Nanobody Mutations Against Ribonuclease P Protein Component 2

A phenylalanine juts from a helix of our target, Ribonuclease P protein component 2, between a glutamate and a tyrosine. The site continues across a second helix and onto neighbouring strands. Every structure and outcome here is computed, with a modelled interface deciding each verdict in place of an assay.

Target sequence: MEQYKKLKILSPTLREKERYISFKIISEEPVVYSDLESVIWSTLLEFYGELGMSQMSLRIVKNLYNENGQTSVIKCNNKSVPKVIAGLGLITRLGESRVVFKILKVSGTIKSLNLK

Starting nanobody: QVQLQESGGGLVQPGSSLRLSCAASGFTFGYALMHWVRQAPGKGPEWVSIIDNEDGRTNYATSVKGRFSISRDNPSKTLYLQMNSLRPEDSAVYYCARLDVEVDDDTLDVTIEDYRGQGTQVTVSS

Predicted structure:
Amino acid sequence: MEQYKKLKILSPTLREKERYISFKIISEEPVVYSDLESVIWSTLLEFYGELGMSQMSLRIVKNLYNENGQTSVIKCNNKSVPKVIAGLGLITRLGESRVVFKILKVSGTIKSLNLK
Amino acid sequence: QVQLQESGGGLVQPGSSLRLSCAASGFTFGYALMHWVRQAPGKGPEWVSIIDNEDGRTNYATSVKGRFSISRDNPSKTLYLQMNSLRPEDSAVYYCARLDVEVDDDTLDVTIEDYRGQGTQVTVSS
């Protein structure tokens, strides 16, 4: 049974793909990593709730934060990329500073992001 | 042509309720991620509430949680915001908004479209 054998190989848990989202932080004052992490986590949790957040497999990649360039990288599963980008687009303030997150690239690997 | 038309705003006293409506056209409403944003004079826009297109889940800004309720009626292409226990700090222009993010499966190119209507004024004062 060819179709039965293919179903065993294609379990749902093996189909999720990881994505990396690079973005620039455009702000009135430079953003430090701890503030960036806090605003992203709190905003996405507020928008999507605890269950929605857990389904994203979301990680902010700390070692790829570029303080001088004001860029950062988020890792999440492929099905959640539109929701992560939408959530970032709704963040307009960090404290008293106005902020805009500009999406630079989405890729399947860190190498393909073409970071500096 | 995407069109969003808000209505239902007005001048009310603290503690009052208002129900905002947003009539939508020019897109497939049932697939759209819909939200409310408000803007007070001299301030930047503030996200208020969102309703998920896939499972209908709703979330709210902390400042309005427990007082406001977002809903949608897909057959009539209408988004609603029920606002209870209104406070003076809720005074703002309220915008119905569609945020649409698409990622091309092959190129991974991202398209972001953010549409909002003309807004409806809510003023809460004694």

Numbering runs sequentially along each chain and follows no antibody scheme. At the start, the binder's CDR2 meets target Phe47, Tyr48 and Lys83, while its CDR3 covers the helix around target Ile85 and reaches the strands. Each step mutates the binder, working from the best design so far, and is judged against that design.

1. Q: Binder Leu108, in CDR3, rests against target Arg19, Val106 and Ser107. Is predicted binding increased, decreased or unchanged by Leu108Ile? A: Decreased, and we keep the starting design. The variant cannot be placed reliably on the target. Isoleucine is just as hydrophobic but branches nearer the backbone, so shape probably matters here.

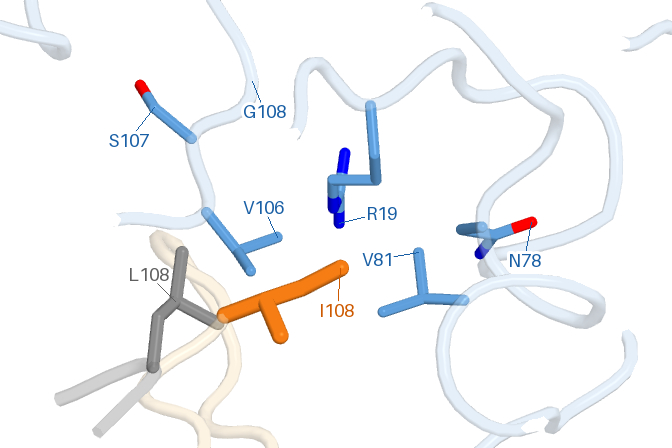
Leu108Ile near target Arg19, Val106 and Ser107, with the old side chain gray, the new one orange and target residues blue. Only one of the repeated predictions is pictured each time, with dashes for its possible hydrogen bonds; the discussion ignores those that don't recur across predictions.

2. Q: Binder Asp114, in CDR3, has no lasting contact with the target. Is Asp114Tyr an upgrade? A: Yes, a predicted upgrade, and we carry it forward. The tyrosine makes no steady contact either, but binder Glu54 gains a salt bridge to target Lys83, and binder Val103 now meets target Pro82. The benefit seems indirect, perhaps through how CDR3 sits.

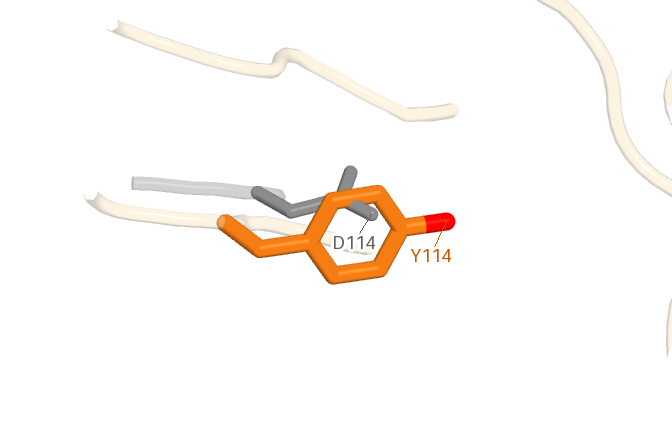
Asp114Tyr, with no target residue near enough to draw.

3. Q: In the binder's CDR2, Asp52 forms a salt bridge with target Lys83, and Asn59 lies against target Phe47. Briefly: Asp52Glu with Asn59Tyr, and binding? A: The pair is predicted to impair it and is dropped. No dependable pose emerges. A longer acid might misalign the bridge, or the ring might crowd target Phe47, but we cannot separate the two.

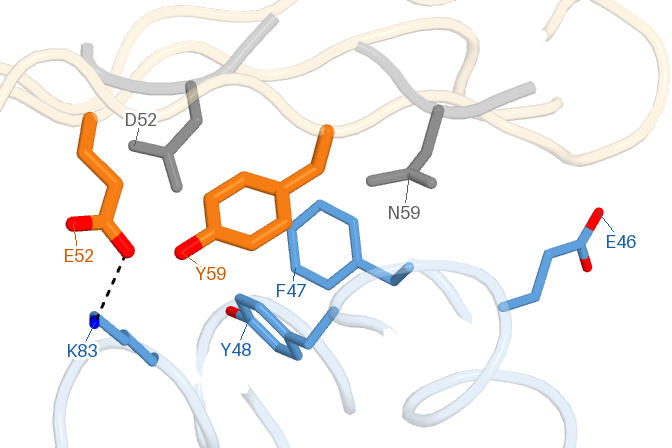
Asn59Tyr and Asp52Glu beside target Glu46, Phe47, Tyr48 and Lys83.

4. Q: Binder Ile50, in CDR2, only grazes target Phe47 and Leu90. Could you assess whether Ile50Met makes a better or a worse binder? A: Neither; predicted binding stays comparable, and isoleucine remains. Methionine settles against target Phe47, but the bridge from binder Glu54 to target Lys83 disappears, so gain and loss may cancel.

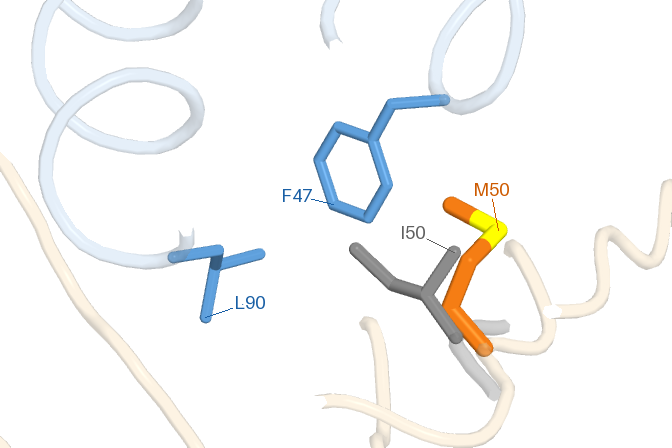
Ile50Met with target Phe47 and Leu90.

5. Q: Binder Asn59 touches target Phe47, and binder Leu108 touches target Arg19, Val106 and Ser107. How would you classify the effect of Asn59Lys with Leu108Glu? A: Predicted binding is greatly decreased, and neither is kept. The complex is too uncertain to read. Glutamate might seem a partner for the target's arginine, but both mutations put charge against nonpolar surface, where shedding water is probably costly.

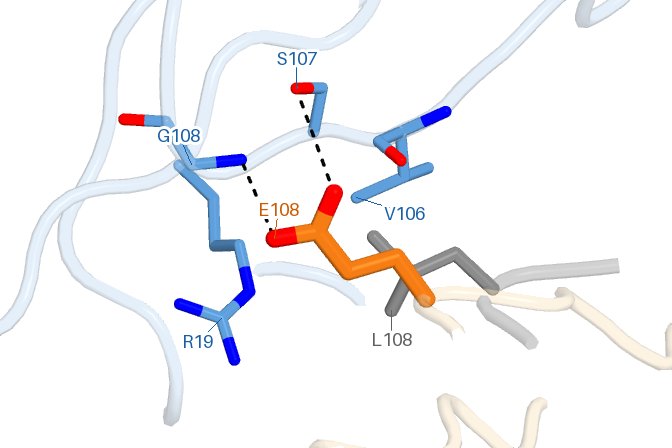
Leu108Glu among target Arg19, Val106, Ser107 and Gly108.

6. Q: Binder Arg57, in CDR2, brushes target Tyr48 and Gly52. Is Arg57Trp an upgrade? A: No, a predicted downgrade, so arginine stays. There is no trustworthy pose to inspect, though the broad, rigid indole may fit poorly where a flexible chain lay.

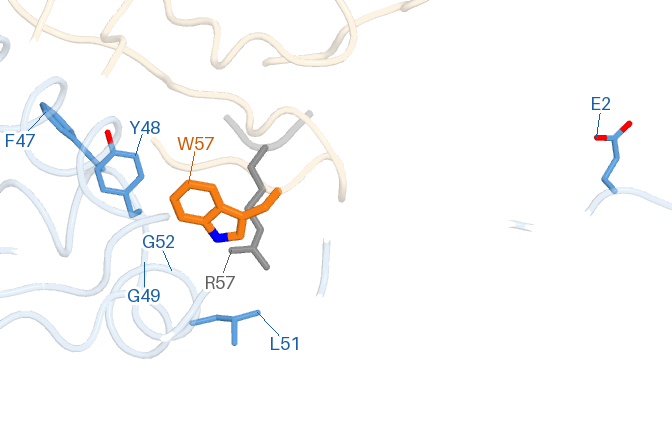
Arg57Trp near target Phe47, Tyr48, Gly49 and Gly52.

7. Q: Binder Val110, in CDR3, nestles against target Ile85 and Val106. Briefly: Val110Pro and binding? A: It severely impairs predicted binding and is discarded. The binder finds no convincing placement. Proline restricts the backbone and removes an amide hydrogen, which could distort this stretch of the loop.

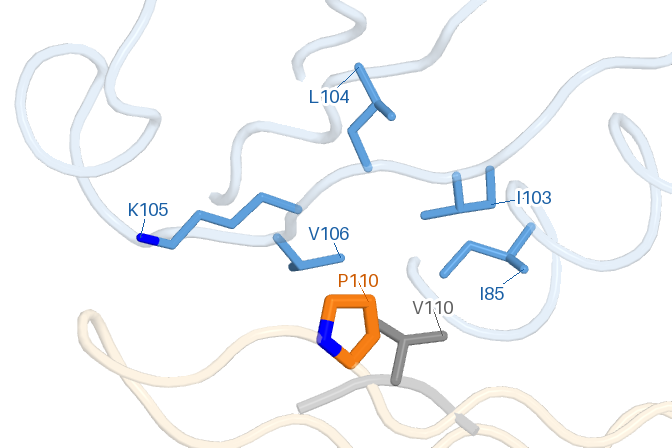
Val110Pro beside target Ile85, Ile103 and Val106.

8. Q: Return to binder Arg57 and its light touch on target Tyr48 and Gly52. Would you expect Arg57Val to give a better or a worse binder? A: A worse binder, by prediction, and we set it aside. Again the pose is uncertain. Since a small replacement loses as well as a large one, bulk alone seems not to be the explanation.

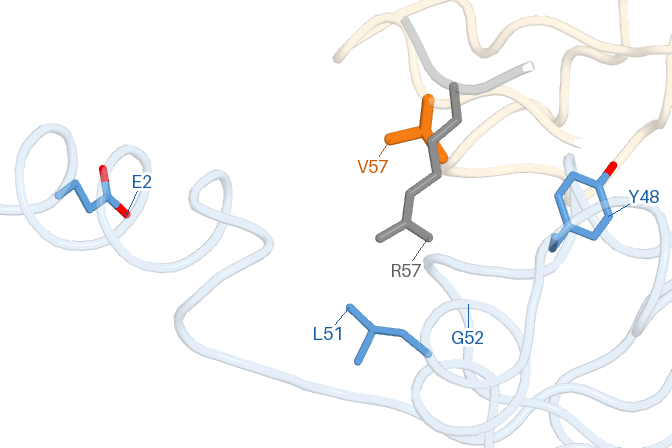
Arg57Val with target Glu2, Tyr48, Leu51 and Gly52.

9. Q: Binder Glu54, in CDR2, pairs with target Lys83, while binder Leu108 sits on target Arg19, Val106 and Ser107. Do Glu54Asp and Leu108His together increase binding, decrease it or leave it unchanged? A: Computed binding decreases sharply, and the pair is dropped. No reliable complex forms in the model. The shorter acid could fall short of the lysine, or polar histidine could spoil the packing; this step cannot tell us which.

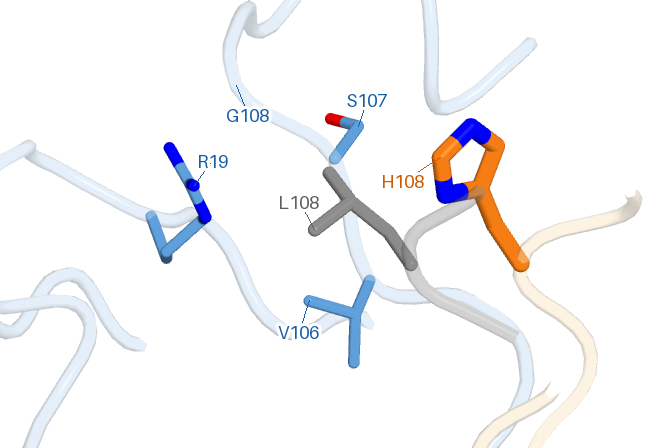
Leu108His, laid onto the earlier design's pose, near target Arg19, Val106 and Ser107.

10. Q: Binder Asp100, in CDR3, holds no steady contact with the target. Is Asp100Thr an upgrade? A: Yes, a large predicted upgrade, and it joins the best design so far. Threonine has no steady partner on the target either, so contacts do not explain the gain. Removing a charge between the binder's hydrophobic Leu99 and Val101 may favor the loop's bound shape.

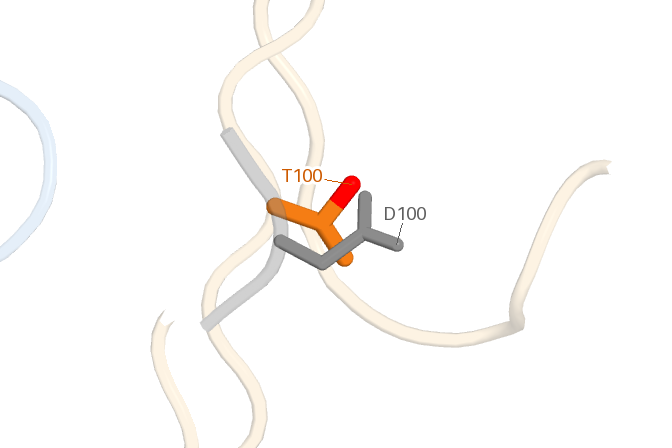
Asp100Thr, with no target residue within drawing range.

11. Q: Binder Ile50 now leans on target Phe47, and binder Glu54 still bridges to target Lys83. Briefly: Ile50Trp with Glu54Arg, and binding? A: They impair it badly in the prediction, and we keep neither. Without a credible pose, we can only suspect that tryptophan is too large, that arginine repels the target's lysine, or both.

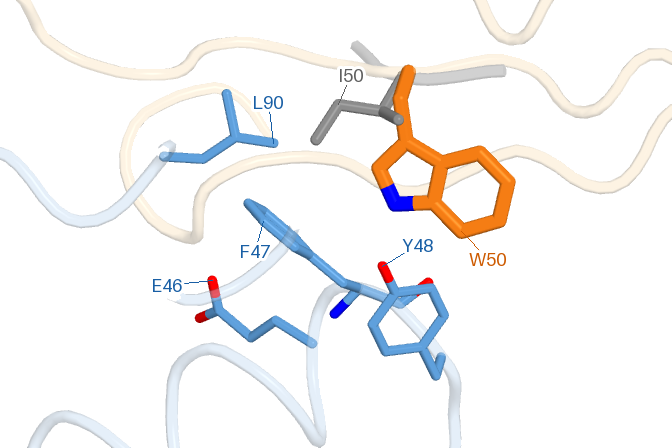
Ile50Trp beside target Glu46, Phe47, Tyr48 and Leu90.

12. Q: Binder Leu108 still lies against target Arg19, Val106 and Ser107. Could you judge whether Leu108His alone makes a better or a worse binder? A: A far worse binder, as modelled, so leucine stays. The placement is again unreliable, and histidine by itself could account for the loss in step 9. This patch apparently prefers leucine's nonpolar character and particular shape.

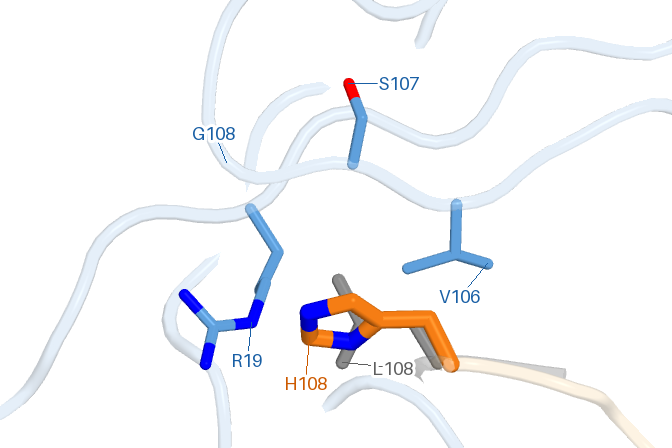
Leu108His, superposed on the earlier design's pose, with target Arg19, Val106, Ser107 and Gly108.

13. Q: Binder Val103, in CDR3, skims target Val81, Pro82 and Ile85. Classify the effect of Val103Lys on binding: increased, decreased or unchanged? A: Strongly decreased in the prediction, and valine is retained. No well-defined pose results. Even a light contact can be in hydrophobic surroundings, which probably suit a long, charged side chain poorly.

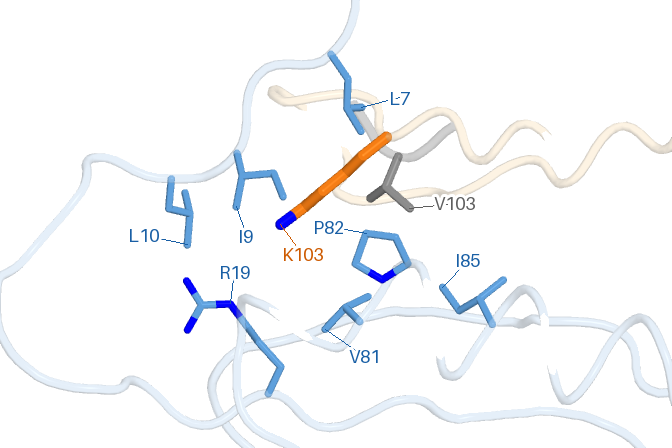
Val103Lys near target Arg19, Val81, Pro82 and Ile85.

14. Q: Binder Arg57 now rests on target Tyr48 and hydrogen-bonds to its backbone. Is Arg57Tyr an upgrade? A: No, a large predicted downgrade, and the best design so far stands. Tyrosine lies against target Phe47, Tyr48 and Gly49, but the hydrogen bond is gone. In this design, the wider packing may not repay that loss.

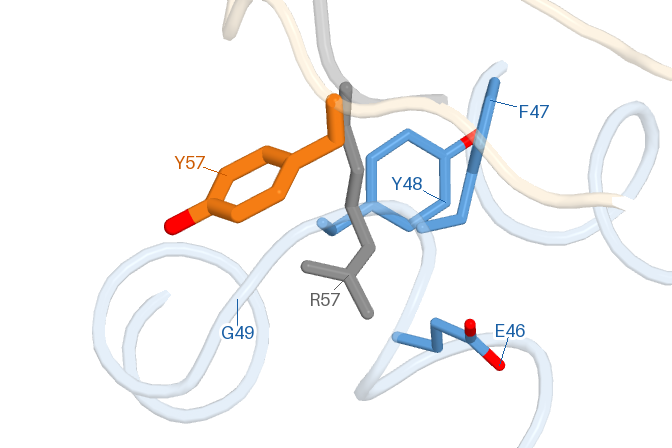
Arg57Tyr, with the old binder laid onto the new pose, beside target Phe47, Tyr48 and Gly49.

15. Q: Binder Met34, in CDR1, has no persistent target contact, while binder Glu54 pairs with target Lys83. Briefly: Met34Gln with Glu54Asp, and binding? A: They improve predicted binding, and both go forward. Neither new residue touches the target steadily, so the design advances despite losing a salt bridge. The contacts offer no explanation, and neither mutation can take the credit alone.

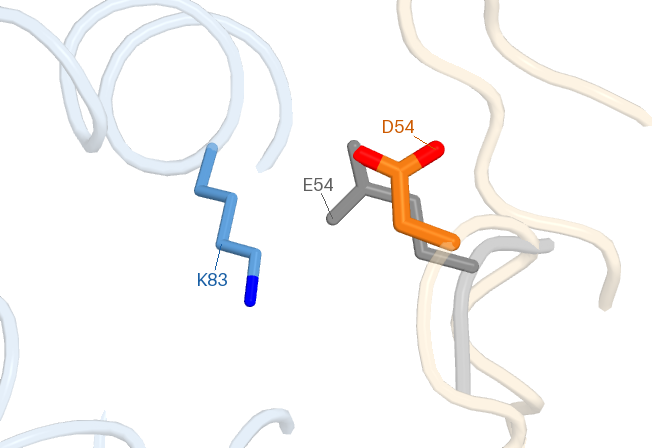
Glu54Asp with target Lys83.

16. Q: Binder Tyr31, in CDR1, covers target Pro82, Lys83 and Ala86, and binder Val103 meets that same proline. Would you say Tyr31Val with Val103Ile makes a better or a worse binder? A: A much worse binder, as computed, and both are dropped. Isoleucine reaches target Val81 as well as Pro82, and binder Asp52 gains contact with target Lys83. However, binder Val31 makes no steady contact, and binder Val101 loses target Ala86. Losing the aromatic cover is a plausible cause, though it is not tested alone.

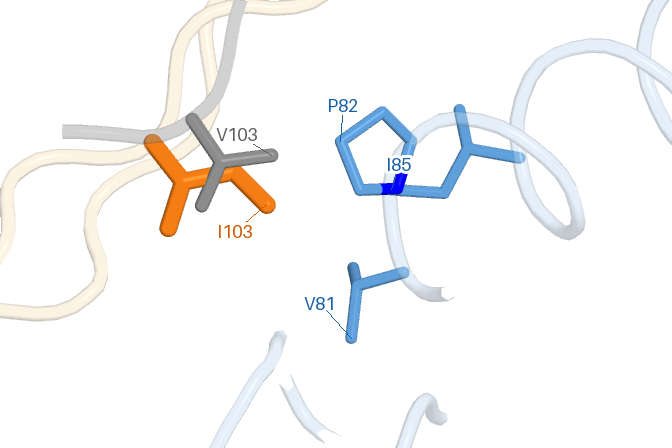
Val103Ile beside target Val81, Pro82 and Ile85.

17. Q: Binder Phe29, in CDR1, has no stable target contact, and binder Arg57 now only grazes target Tyr48, Leu51 and Gly52. How would you classify Phe29Asp with Arg57Tyr? A: Predicted binding is increased, and both are kept. Binder Asp29 makes no steady contact, while binder Tyr57 lies along target Phe47, Tyr48 and Gly49. Binder Asp52 gains contact with target Tyr48, and binder Asp54 bridges to target Lys83. Unlike in step 14, the arginine has no hydrogen bond to lose, which may matter, but Phe29Asp or the mutations from step 15 could also explain the reversal.

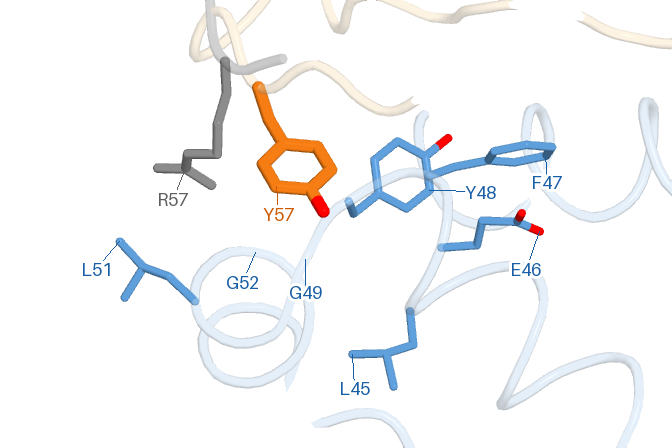
Arg57Tyr among target Glu46, Phe47, Tyr48 and Gly49.

This design is the best overall and is predicted to bind far better than the start. It carries Phe29Asp, Met34Gln, Glu54Asp, Arg57Tyr, Asp100Thr and Asp114Tyr.

Final sequence: QVQLQESGGGLVQPGSSLRLSCAASGFTDGYALQHWVRQAPGKGPEWVSIIDNDDGYTNYATSVKGRFSISRDNPSKTLYLQMNSLRPEDSAVYYCARLTVEVDDDTLDVTIEYYRGQGTQVTVSS

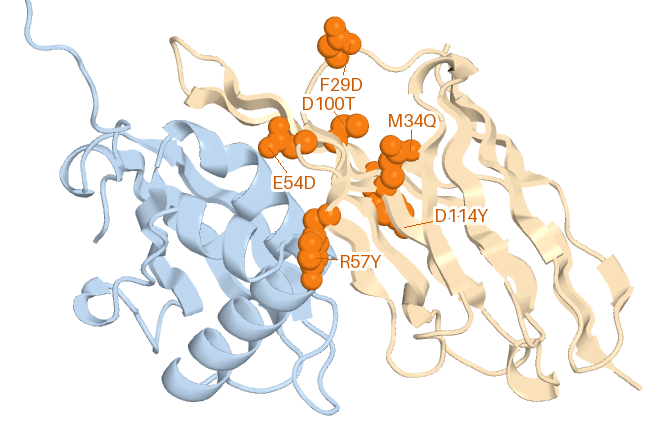
The final complex, with the target pale blue, the binder pale orange and side chains that differ from the start as orange spheres.

So what does this target want? The predictions favor a closely fitting hydrophobic CDR3. Binder Leu99, Val101, Val103, Val110 and Ile112 line the target helix from Pro82 to Leu90, with an aromatic ring from binder Tyr31 alongside. Against target Arg19, Val106 and Ser107, binder Leu108 outperforms every variant tried. Outside the steady contacts, the predictions prefer uncharged threonine and tyrosine to aspartate at binder positions 100 and 114, respectively.

Around target Phe47, the favored design places binder Trp47, a medium-sized nonpolar residue at 50, and Asn59, which hydrogen-bonds to the backbone of target Glu46. Tyrosine suits binder position 57 only in the final combination. Target Lys83 is met by acids, binder Asp52, Asp54 and Asp55, although the bridge from position 54 appears dispensable.

The predictions argue against lysine at binder position 103, isoleucine or histidine at 108, proline at 110, and tryptophan or valine at 57. With less certainty, because these mutations came in pairs, they also discourage charge at 108, larger side chains at 52 and 59, tryptophan at 50, a positive charge at 54 and removing the ring at 31.